User: The target is an SH3b domain-containing protein from Hyphomicrobiales: MTSLPVSLRRAALSALALLALCSASQAQTPAAAATRPEAAAEEGQDAEMSRKLPLPRFVSLKSARVNLRVGPGKDYAVSWLYMKPGLPVEIIQEFDQWRRIRDAEGTEGWVYHSLLSGERTALAAPWLRAKKGALVTVHRSAAADSTVVAQMEPGVVAKVRECSFSWCEVEAGGRRGFVSQNEMWGVYPDERF
The starting design is a 63-residue minibinder: MIITETDKFKVANLTLEDARILFLAKVPLVARSKAGFPKQIFTLEQIEETLKKGETIEVEIEN

This is the structural model for those sequences.
């Protein structure tokens, strides 16, 4: 069995030395590229402002009676009448002054734009409504082990004041506190505002 | 301590038969979605669809 050529072992060592030099260059290069997070954060904020009407987006019903129509116009039949002011709905399409919305049950239809508010609201864990005794906890701070301020029955509509780091500050029943984003319908995963 | 949604009214969870009778008598009917929000019913077909989904039908009354 003949030994491997010395040139092959030297090529392997040379490759290791090249990797070490590349690592040093990559370390300096990534440090320079690491300053880009500030630019990305600024662009993300600017993109949110330039997308103040992005699709899809959550909005809320402005009044206690809102027609849901089968098409974008007053000549289209009313399929449902929503009867809950502040109900969160998701705008998924726009046409002229009409908005195609989707509710928490997946029902879709068209609503006149002036019947919608940019005020953010959310439903407390509506998927738990069939579970007897299920509650959504409102915490004093954005932490699961923080003090309980209140509890919401599934389906309660809460105002959403701000969201960050998987928590939202909400207001319901005269109480203010924090709820995990994954316990609500009306916010996107990791949404910040 | 426990926050609930308080709607102004409801009378009963109606059967299909009772809901049809009341609808034809022009009594306003409300579909209570599984998520808990109310929607007004406009057609007999919506009564069937609502109950098939496992949602409930209520009569709107003033408190």
């Amino acid at each position: 069995m003949t030994s491997l050529p010395v040139s092959l072992r030297r090529a392997a060592l040379s490759a290791l030395a090249l990797l070490a030099l590349c690592s040093a260059s990559q370390a300096q290069t990534p440090a320079a590229a690491a300053t880009r997070p500030e630019a990305a954060a600024e662009e993300g904020q600017d993109a949110e402002m330039s997308r103040k009407l992005p699709l899809p987006r959550f909005v809320s019903l402005k009044s206690a009676r809102v027609n849901l129509r089968v098409g974008p116009g007053k000549d289209y039949a009313v399929s449902w009448l929503y009867m809950k002011p502040g109900l969160p709905v998701e705008i998924i399409q726009e046409f002229d002054q009409w908005r195609r919305i989707r509710d928490a049950e997946g029902t879709e239809g068209w609503v006149y734009h002036s019947l919608l508010s940019g005020e953010r609201t959310a439903l407390a864990a509506p998927w738990l409504r069939a579970k007897k005794g299920a509650l959504v906890t409102v915490h004093r701070s954005a932490a699961a082990d923080s003090t309980v301020v209140a509890q919401m029955e599934p389906g309660v509509v809460a105002k959403v004041r701000e969201c960050s780091f998987s928590w939202c500050e909400v207001e319901a029943g005269g109480r203010r506190g924090f709820v995990s984003q994954n316990e609500m319908w009306g916010v996107y995963p990791d949404e910040r505002f | 301590m426990i926050i609930t949604e308080t709607d102004k009214f409801k009378v009963a969870n109606l059967t299909l038969e009772d809901a049809r009778i009341l609808f034809l008598a022009k009594v306003p009917l409300v579909a209570r979605s599984k998520a808990g929000f109310p929607k007004q019913i406009f057609t007999l077909e919506q009564i069937e669809e609502t109950l098939k989904k496992g949602e409930t039908i209520e009569v709107e009354i003033e408190n």
Where does it sit?

Model: It spans two neighboring patches. At the binder's N-terminus, M1 and I3 pair backbone to backbone with target Q151 and E153, while E5 reaches target K84. Binder residues 37 to 42 run along the target strand bearing W80, L81 and Y82. Every residue mentioned here with a number above 63 is the target's. All structures and effects on binding are a prediction model's presumably reasonable guesses, not measurements.

User: What happens with A to S at position 35 and P to F at position 38?

Model: A35 touches target E105, and P38 rests on target M83. The mutant comes out far behind in the prediction. S35 adds a hydrogen bond to E105, but F38 keeps only the backbone bond to M83, and the binder shifts. Proline's compact ring may suit this spot better.

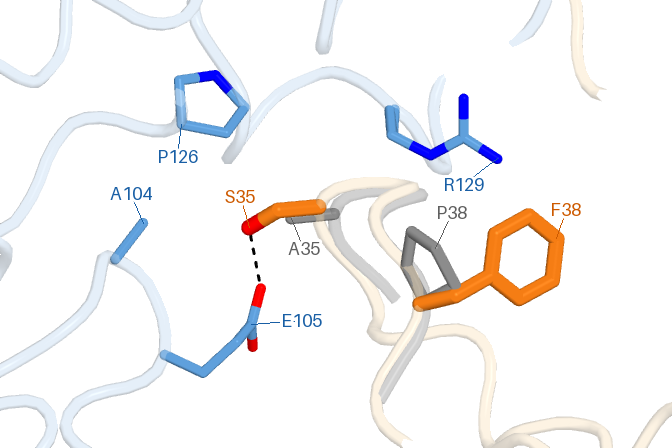
A to S at 35 and P to F at 38 near target E105 and R129, with the old binder overlaid on the new pose, old side chains gray, new ones orange and target residues blue. In every panel, a dashed line is a polar contact in that particular model; the text follows the consensus of the predictions, so the two can differ.

User: And I to R at position 2, T to H at 4 and R to D at 32?

Model: I2 lies on target L135, T4 lies on E153, and R32 grazes R129. Predicted binding is much weaker, so the start remains the running best. R2 still touches L135, H4 hydrogen-bonds to E153 and D32 forms a salt bridge with R129. Binder E5 and K34 lose contacts, but that doesn't clearly explain so large a drop.

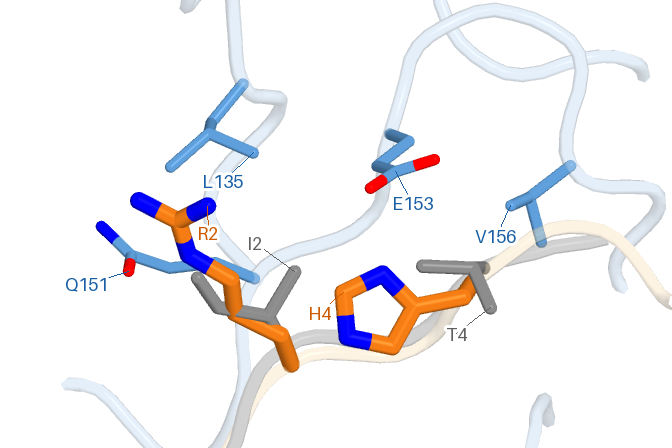
I to R at 2 and T to H at 4, beside target L135 and E153.

User: What about V to T at position 11 and V to I at 30?

Model: V11 has no lasting contact, and V30 touches target M83. The pair is predicted to be helpful, making this the running best. T11 stays off the target, I30 still meets M83, and binder I41 now touches W80. The larger isoleucine may cover the methionine better, though neither swap is tested alone.

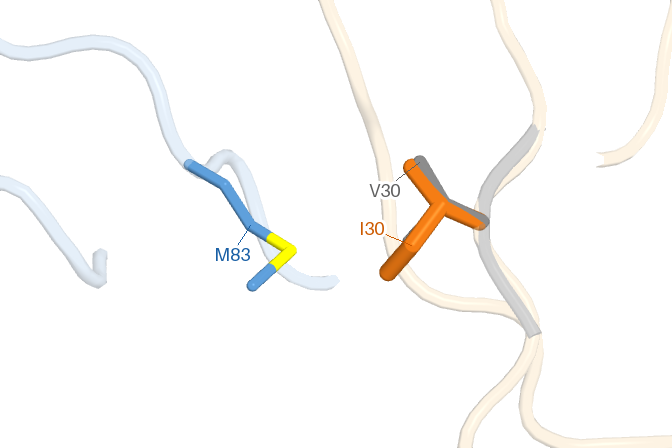
V to I at 30, beside target M83.

User: From there, I to V at position 3 and K to R at 34?

Model: I3 sits in a pocket of target A150, M152, V156, A172, G173 and R175, while K34's backbone bonds to E105 and R129. The swaps are predicted to be harmless but bring no gain, and are not kept. V3 loses A150 and R175 but holds the rest, which is apparently enough. R34 makes the same backbone bonds.

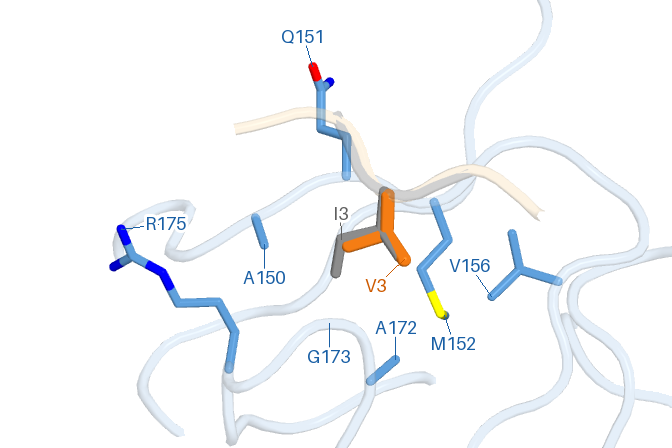
I to V at 3, among target A150, M152, V156 and R175.

User: How about E to D at position 5, I to Y at 30 and Q to E at 40?

Model: E5 forms a salt bridge with target K84, touches V156 and bonds to V157's backbone. I30 meets M83, and Q40 bonds to R65 and L81. This mutant is predicted to bind more weakly. Y30 keeps M83 and E40 gains a salt bridge with R65, but D5 retains only K84. Aspartate is probably too short to reach the valines.

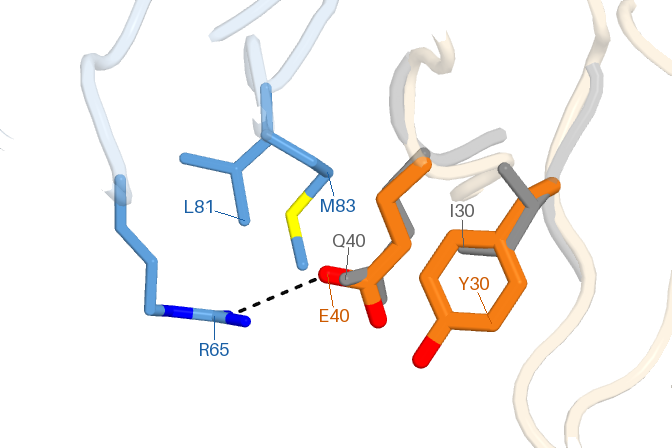
Q to E at 40 and I to Y at 30, with target R65, L81 and M83.

User: F to Y at position 37, with P to V at 38?

Model: F37 nestles among target Y82, L87, D103 and E105, with P38 against M83. The prediction puts this one behind. Y37 adds a hydrogen bond to D103 and touches L123, but V38 no longer rests on M83. Losing proline may cost more than the hydroxyl offers.

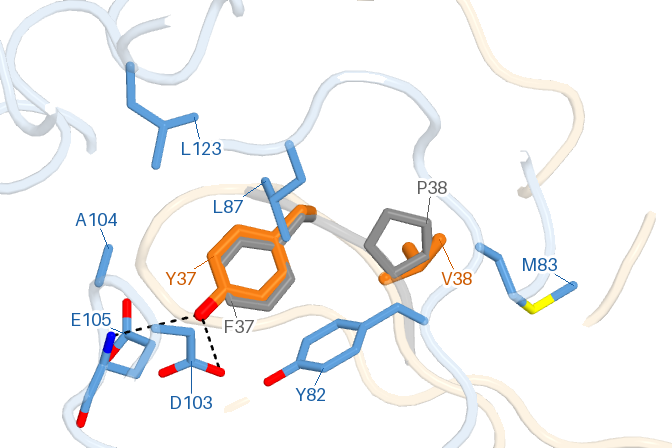
F to Y at 37 and P to V at 38, near target Y82, M83 and D103.

User: What do T to K at position 4 and Q to D at 46 do?

Model: T4 touches target E153, while Q46 bonds to S79's backbone and leans on W80. Together they are predicted to be very harmful. K4 touches E153 without forming a salt bridge, and D46 hardly reaches either partner. Aspartate is shorter and lacks glutamine's hydrogen-bond donor, which plausibly contributes.

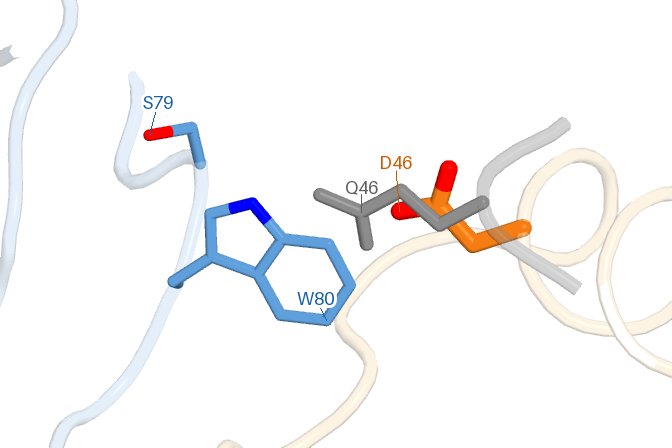
Q to D at 46, beside target S79 and W80.

User: And I to N at position 3, F to M at 37 and Q to R at 40?

Model: I3 fills the target's M152 pocket, F37 lies against Y82 and L87, and Q40 bonds to R65 and L81. The mutant falls far behind in the prediction. It has no reliable placement, so new contacts can't be read. Disturbing two hydrophobic anchors at once may be too much.

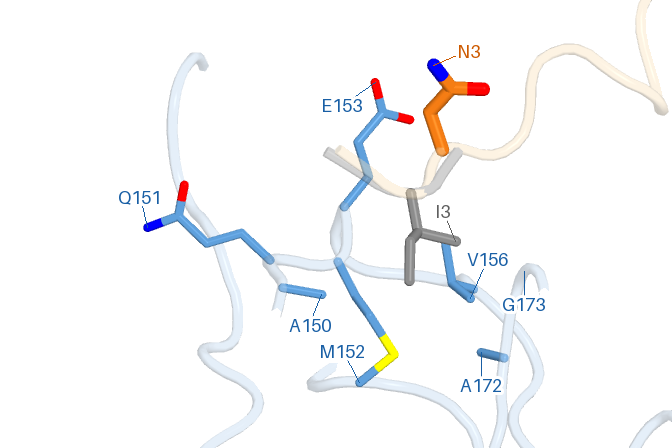
I to N at 3, with target M152, V156 and A172.

User: Suppose E to D at position 5 joins A to S at 35 and P to F at 38?

Model: E5 holds target K84, V156 and V157, A35 touches E105, and P38 touches M83. Much weaker binding is predicted. S35 gains a bond to E105, but D5 loses both valines and F38 loses the packing against M83. These repeat earlier losses, suggesting that glutamate's reach and proline's shape matter.

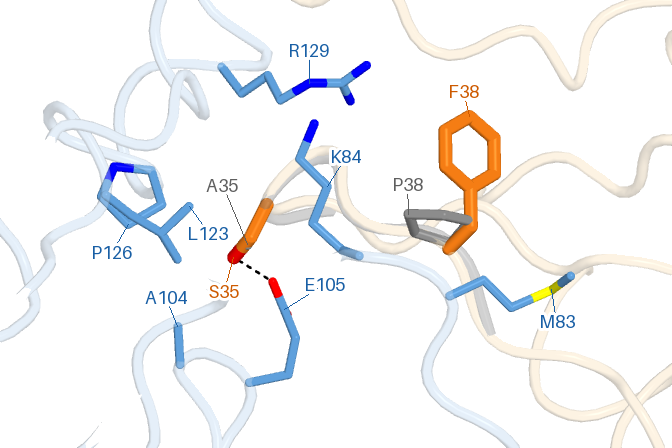
A to S at 35 and P to F at 38, near target M83 and E105.

User: What of I to V at position 3, E to R at 5 and F to W at 37?

Model: I3 occupies its pocket, E5 pairs with target K84, and F37 meets Y82 and L87. This combination is predicted to be very harmful. V3 holds most of the pocket and W37 keeps the old ring's neighbors. R5 trades K84 for a salt bridge with E153 and lands near positive R129. Since valine was tolerated earlier, the charge reversal or tryptophan's bulk is the likelier cause.

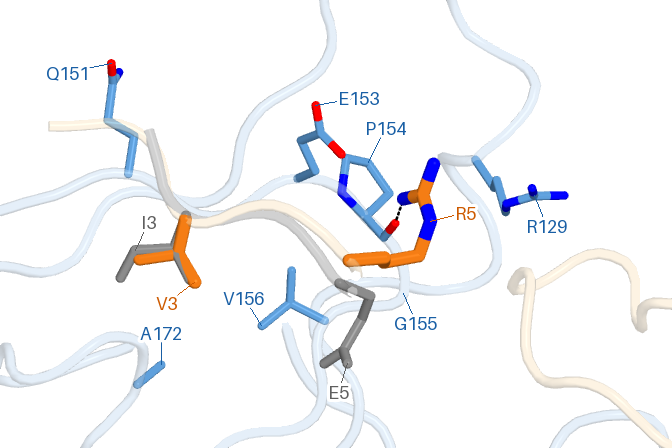
I to V at 3 and E to R at 5, near target R129, E153 and V156.

User: Take G to D at position 36, F to S at 37 and P to L at 38.

Model: G36 only brushes target R129, F37 lies among Y82, L87, D103 and E105, and P38 meets M83. In the prediction, the mutant comes out far behind. D36 forms salt bridges with K84 and R129, while binder E5 loses its own with K84. L38 still touches M83, but S37 gives up Y82 and D103. New charge pairs seemingly can't replace the ring.

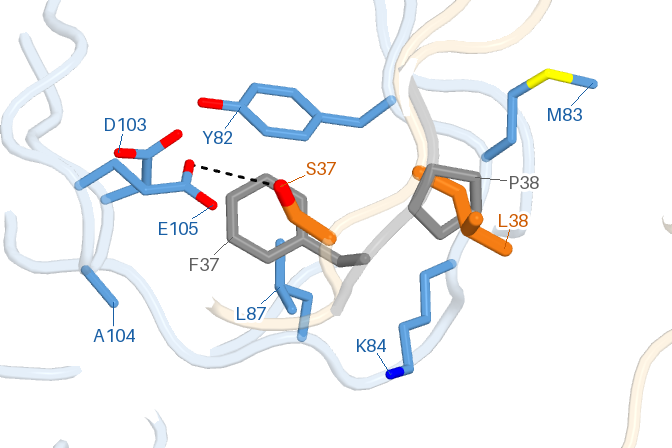
F to S at 37 and P to L at 38, with target Y82, M83 and L87.

User: How do K to Y at position 34 and F to D at 42 fare?

Model: K34's backbone bonds to target E105 and R129, and F42 covers V78, W80 and L81. The mutant is predicted to bind far more weakly. The binder sits differently, with neither new residue keeping hold of the target. A carboxylate probably suits that greasy patch poorly.

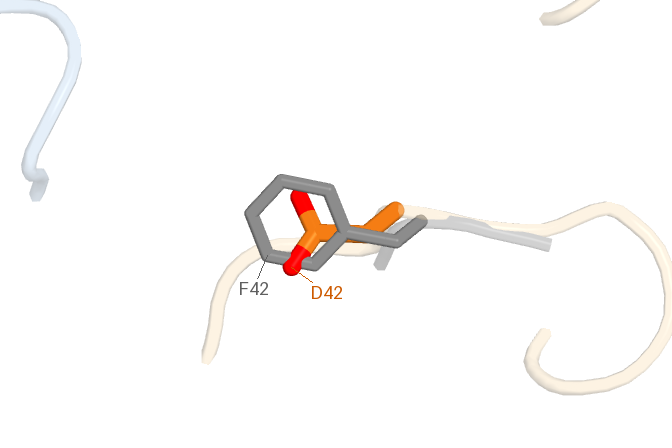
F to D at 42, with the old binder overlaid on the new pose.

User: And I to V at position 3 with I to T at 30?

Model: I3 is in the target's M152 pocket, and I30 rests on M83. This pair comes out behind in the prediction. V3 makes the same contacts as when it was tolerated, while T30 scarcely reaches M83. That points to the smaller, more polar threonine.

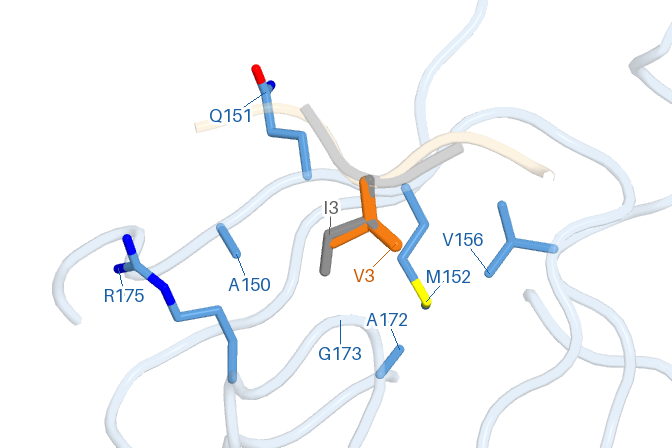
I to V at 3, among target M152, V156 and A172.

User: What about I to S at position 3 and A to N at 35?

Model: I3 fills its pocket and pairs with the backbone of target Q151 and E153, while A35 holds E105. The predicted harm is large. The binder shifts, S3 leaves the pocket to bond with E153, and N35 trades E105 for P126. Serine is probably too small and polar to anchor this segment.

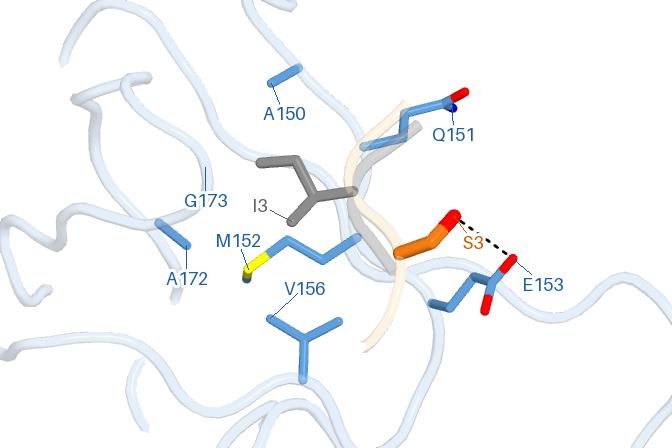
I to S at 3, near target Q151, M152 and E153.

User: M to L at position 1, F to T at 9 and F to K at 37?

Model: M1 contacts target Q151 and R175, F9 touches M83, and F37 lies against Y82 and L87. Predicted binding is far weaker, and no trustworthy arrangement emerges. Removing two aromatic rings from the interface is a plausible cause, but there are no contacts to confirm it.

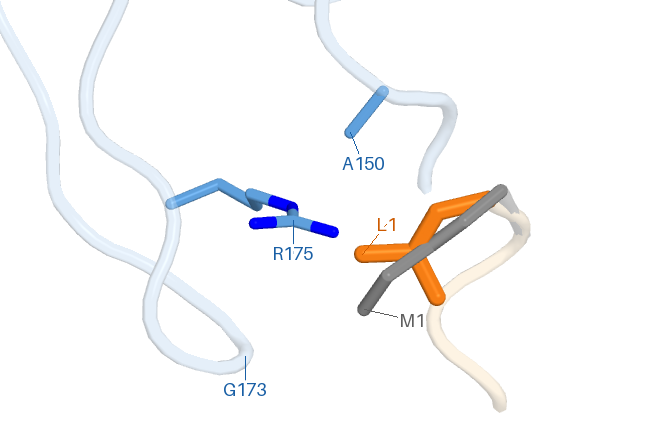
M to L at 1, with target A150, G173 and R175.

User: What happens with N to Q at position 13, F to Y at 37 and E to K at 60?

Model: N13 and E60 have no stable target contacts, and F37 sits among Y82, L87, D103 and E105. The mutant is predicted to bind more tightly and becomes the running best. Y37 keeps Y82 and L87, adds K84 and L123, and hydrogen-bonds to D103. Q13 stays clear, and K60 grazes M83. Tyrosine may pay off now that P38 is intact, though the other swaps could share the credit.

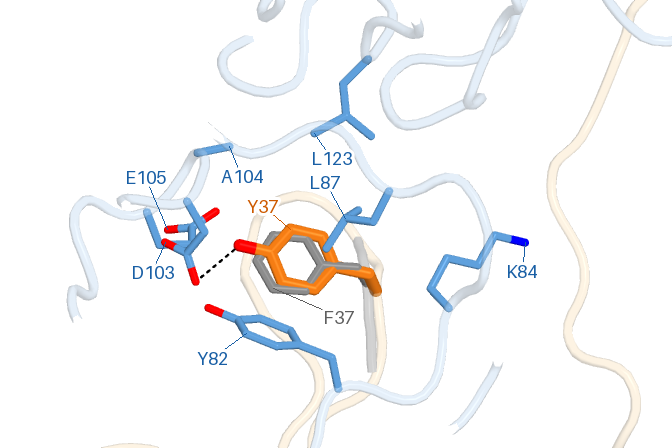
F to Y at 37, among target Y82, L87, D103 and L123.

User: From there, T to L at position 4 and E to D at 5?

Model: T4 touches target E153, and E5 holds K84, V156 and V157. The prediction leaves this mutant far behind. The N-terminal segment slips by one residue: L4 takes the pocket, I3 moves to L135, and D5 ends up near the similarly charged E153. Leucine may compete with I3 for the pocket while aspartate holds the original alignment less well.

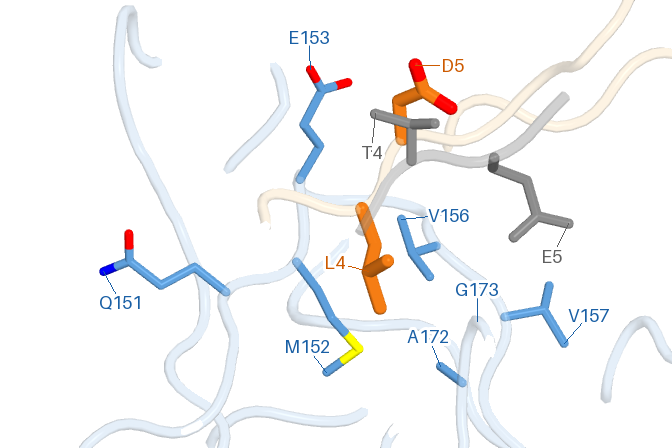
T to L at 4 and E to D at 5, near target M152, E153 and A172.

User: Which design is best overall?

Model: The best carries V to T at 11, N to Q at 13, V to I at 30, F to Y at 37 and E to K at 60, and comes out far ahead of the start in the prediction: MIITETDKFKTAQLTLEDARILFLAKVPLIARSKAGYPKQIFTLEQIEETLKKGETIEVKIEN

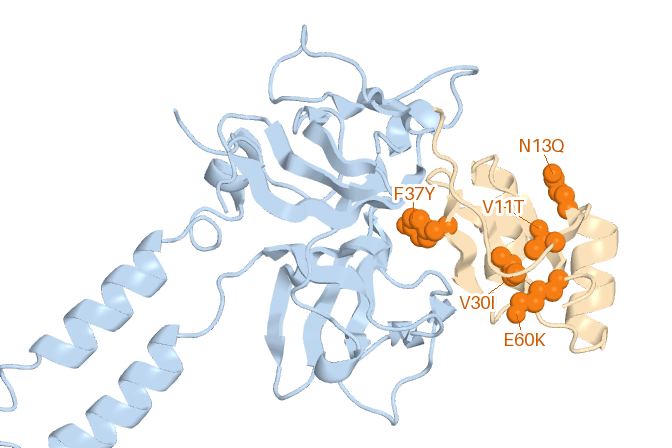
The whole final complex, with the target pale blue, the binder pale orange and side chains that differ from the start as orange spheres.

User: So what does this target want from a binder?

Model: The predictions favor hydrophobic anchors beside backbone pairing, although grouped swaps make individual roles an inference. Binder position 3 suits isoleucine or valine in the target's M152 pocket. Position 37 suits phenylalanine or tyrosine against Y82 and L87, with tyrosine also reaching D103. Binder F42 covers the W80 patch, while P38 and I30 rest on M83. Among polar residues, reach seems to count: glutamate at 5 for target K84 and V157, and glutamine at 46 for S79.

The predictions disfavor mutants that make the anchors polar, replace P38, shorten E5 or Q46, reverse E5's charge or put a competing leucine at 4. Extra salt bridges do not appear to make up for lost packing.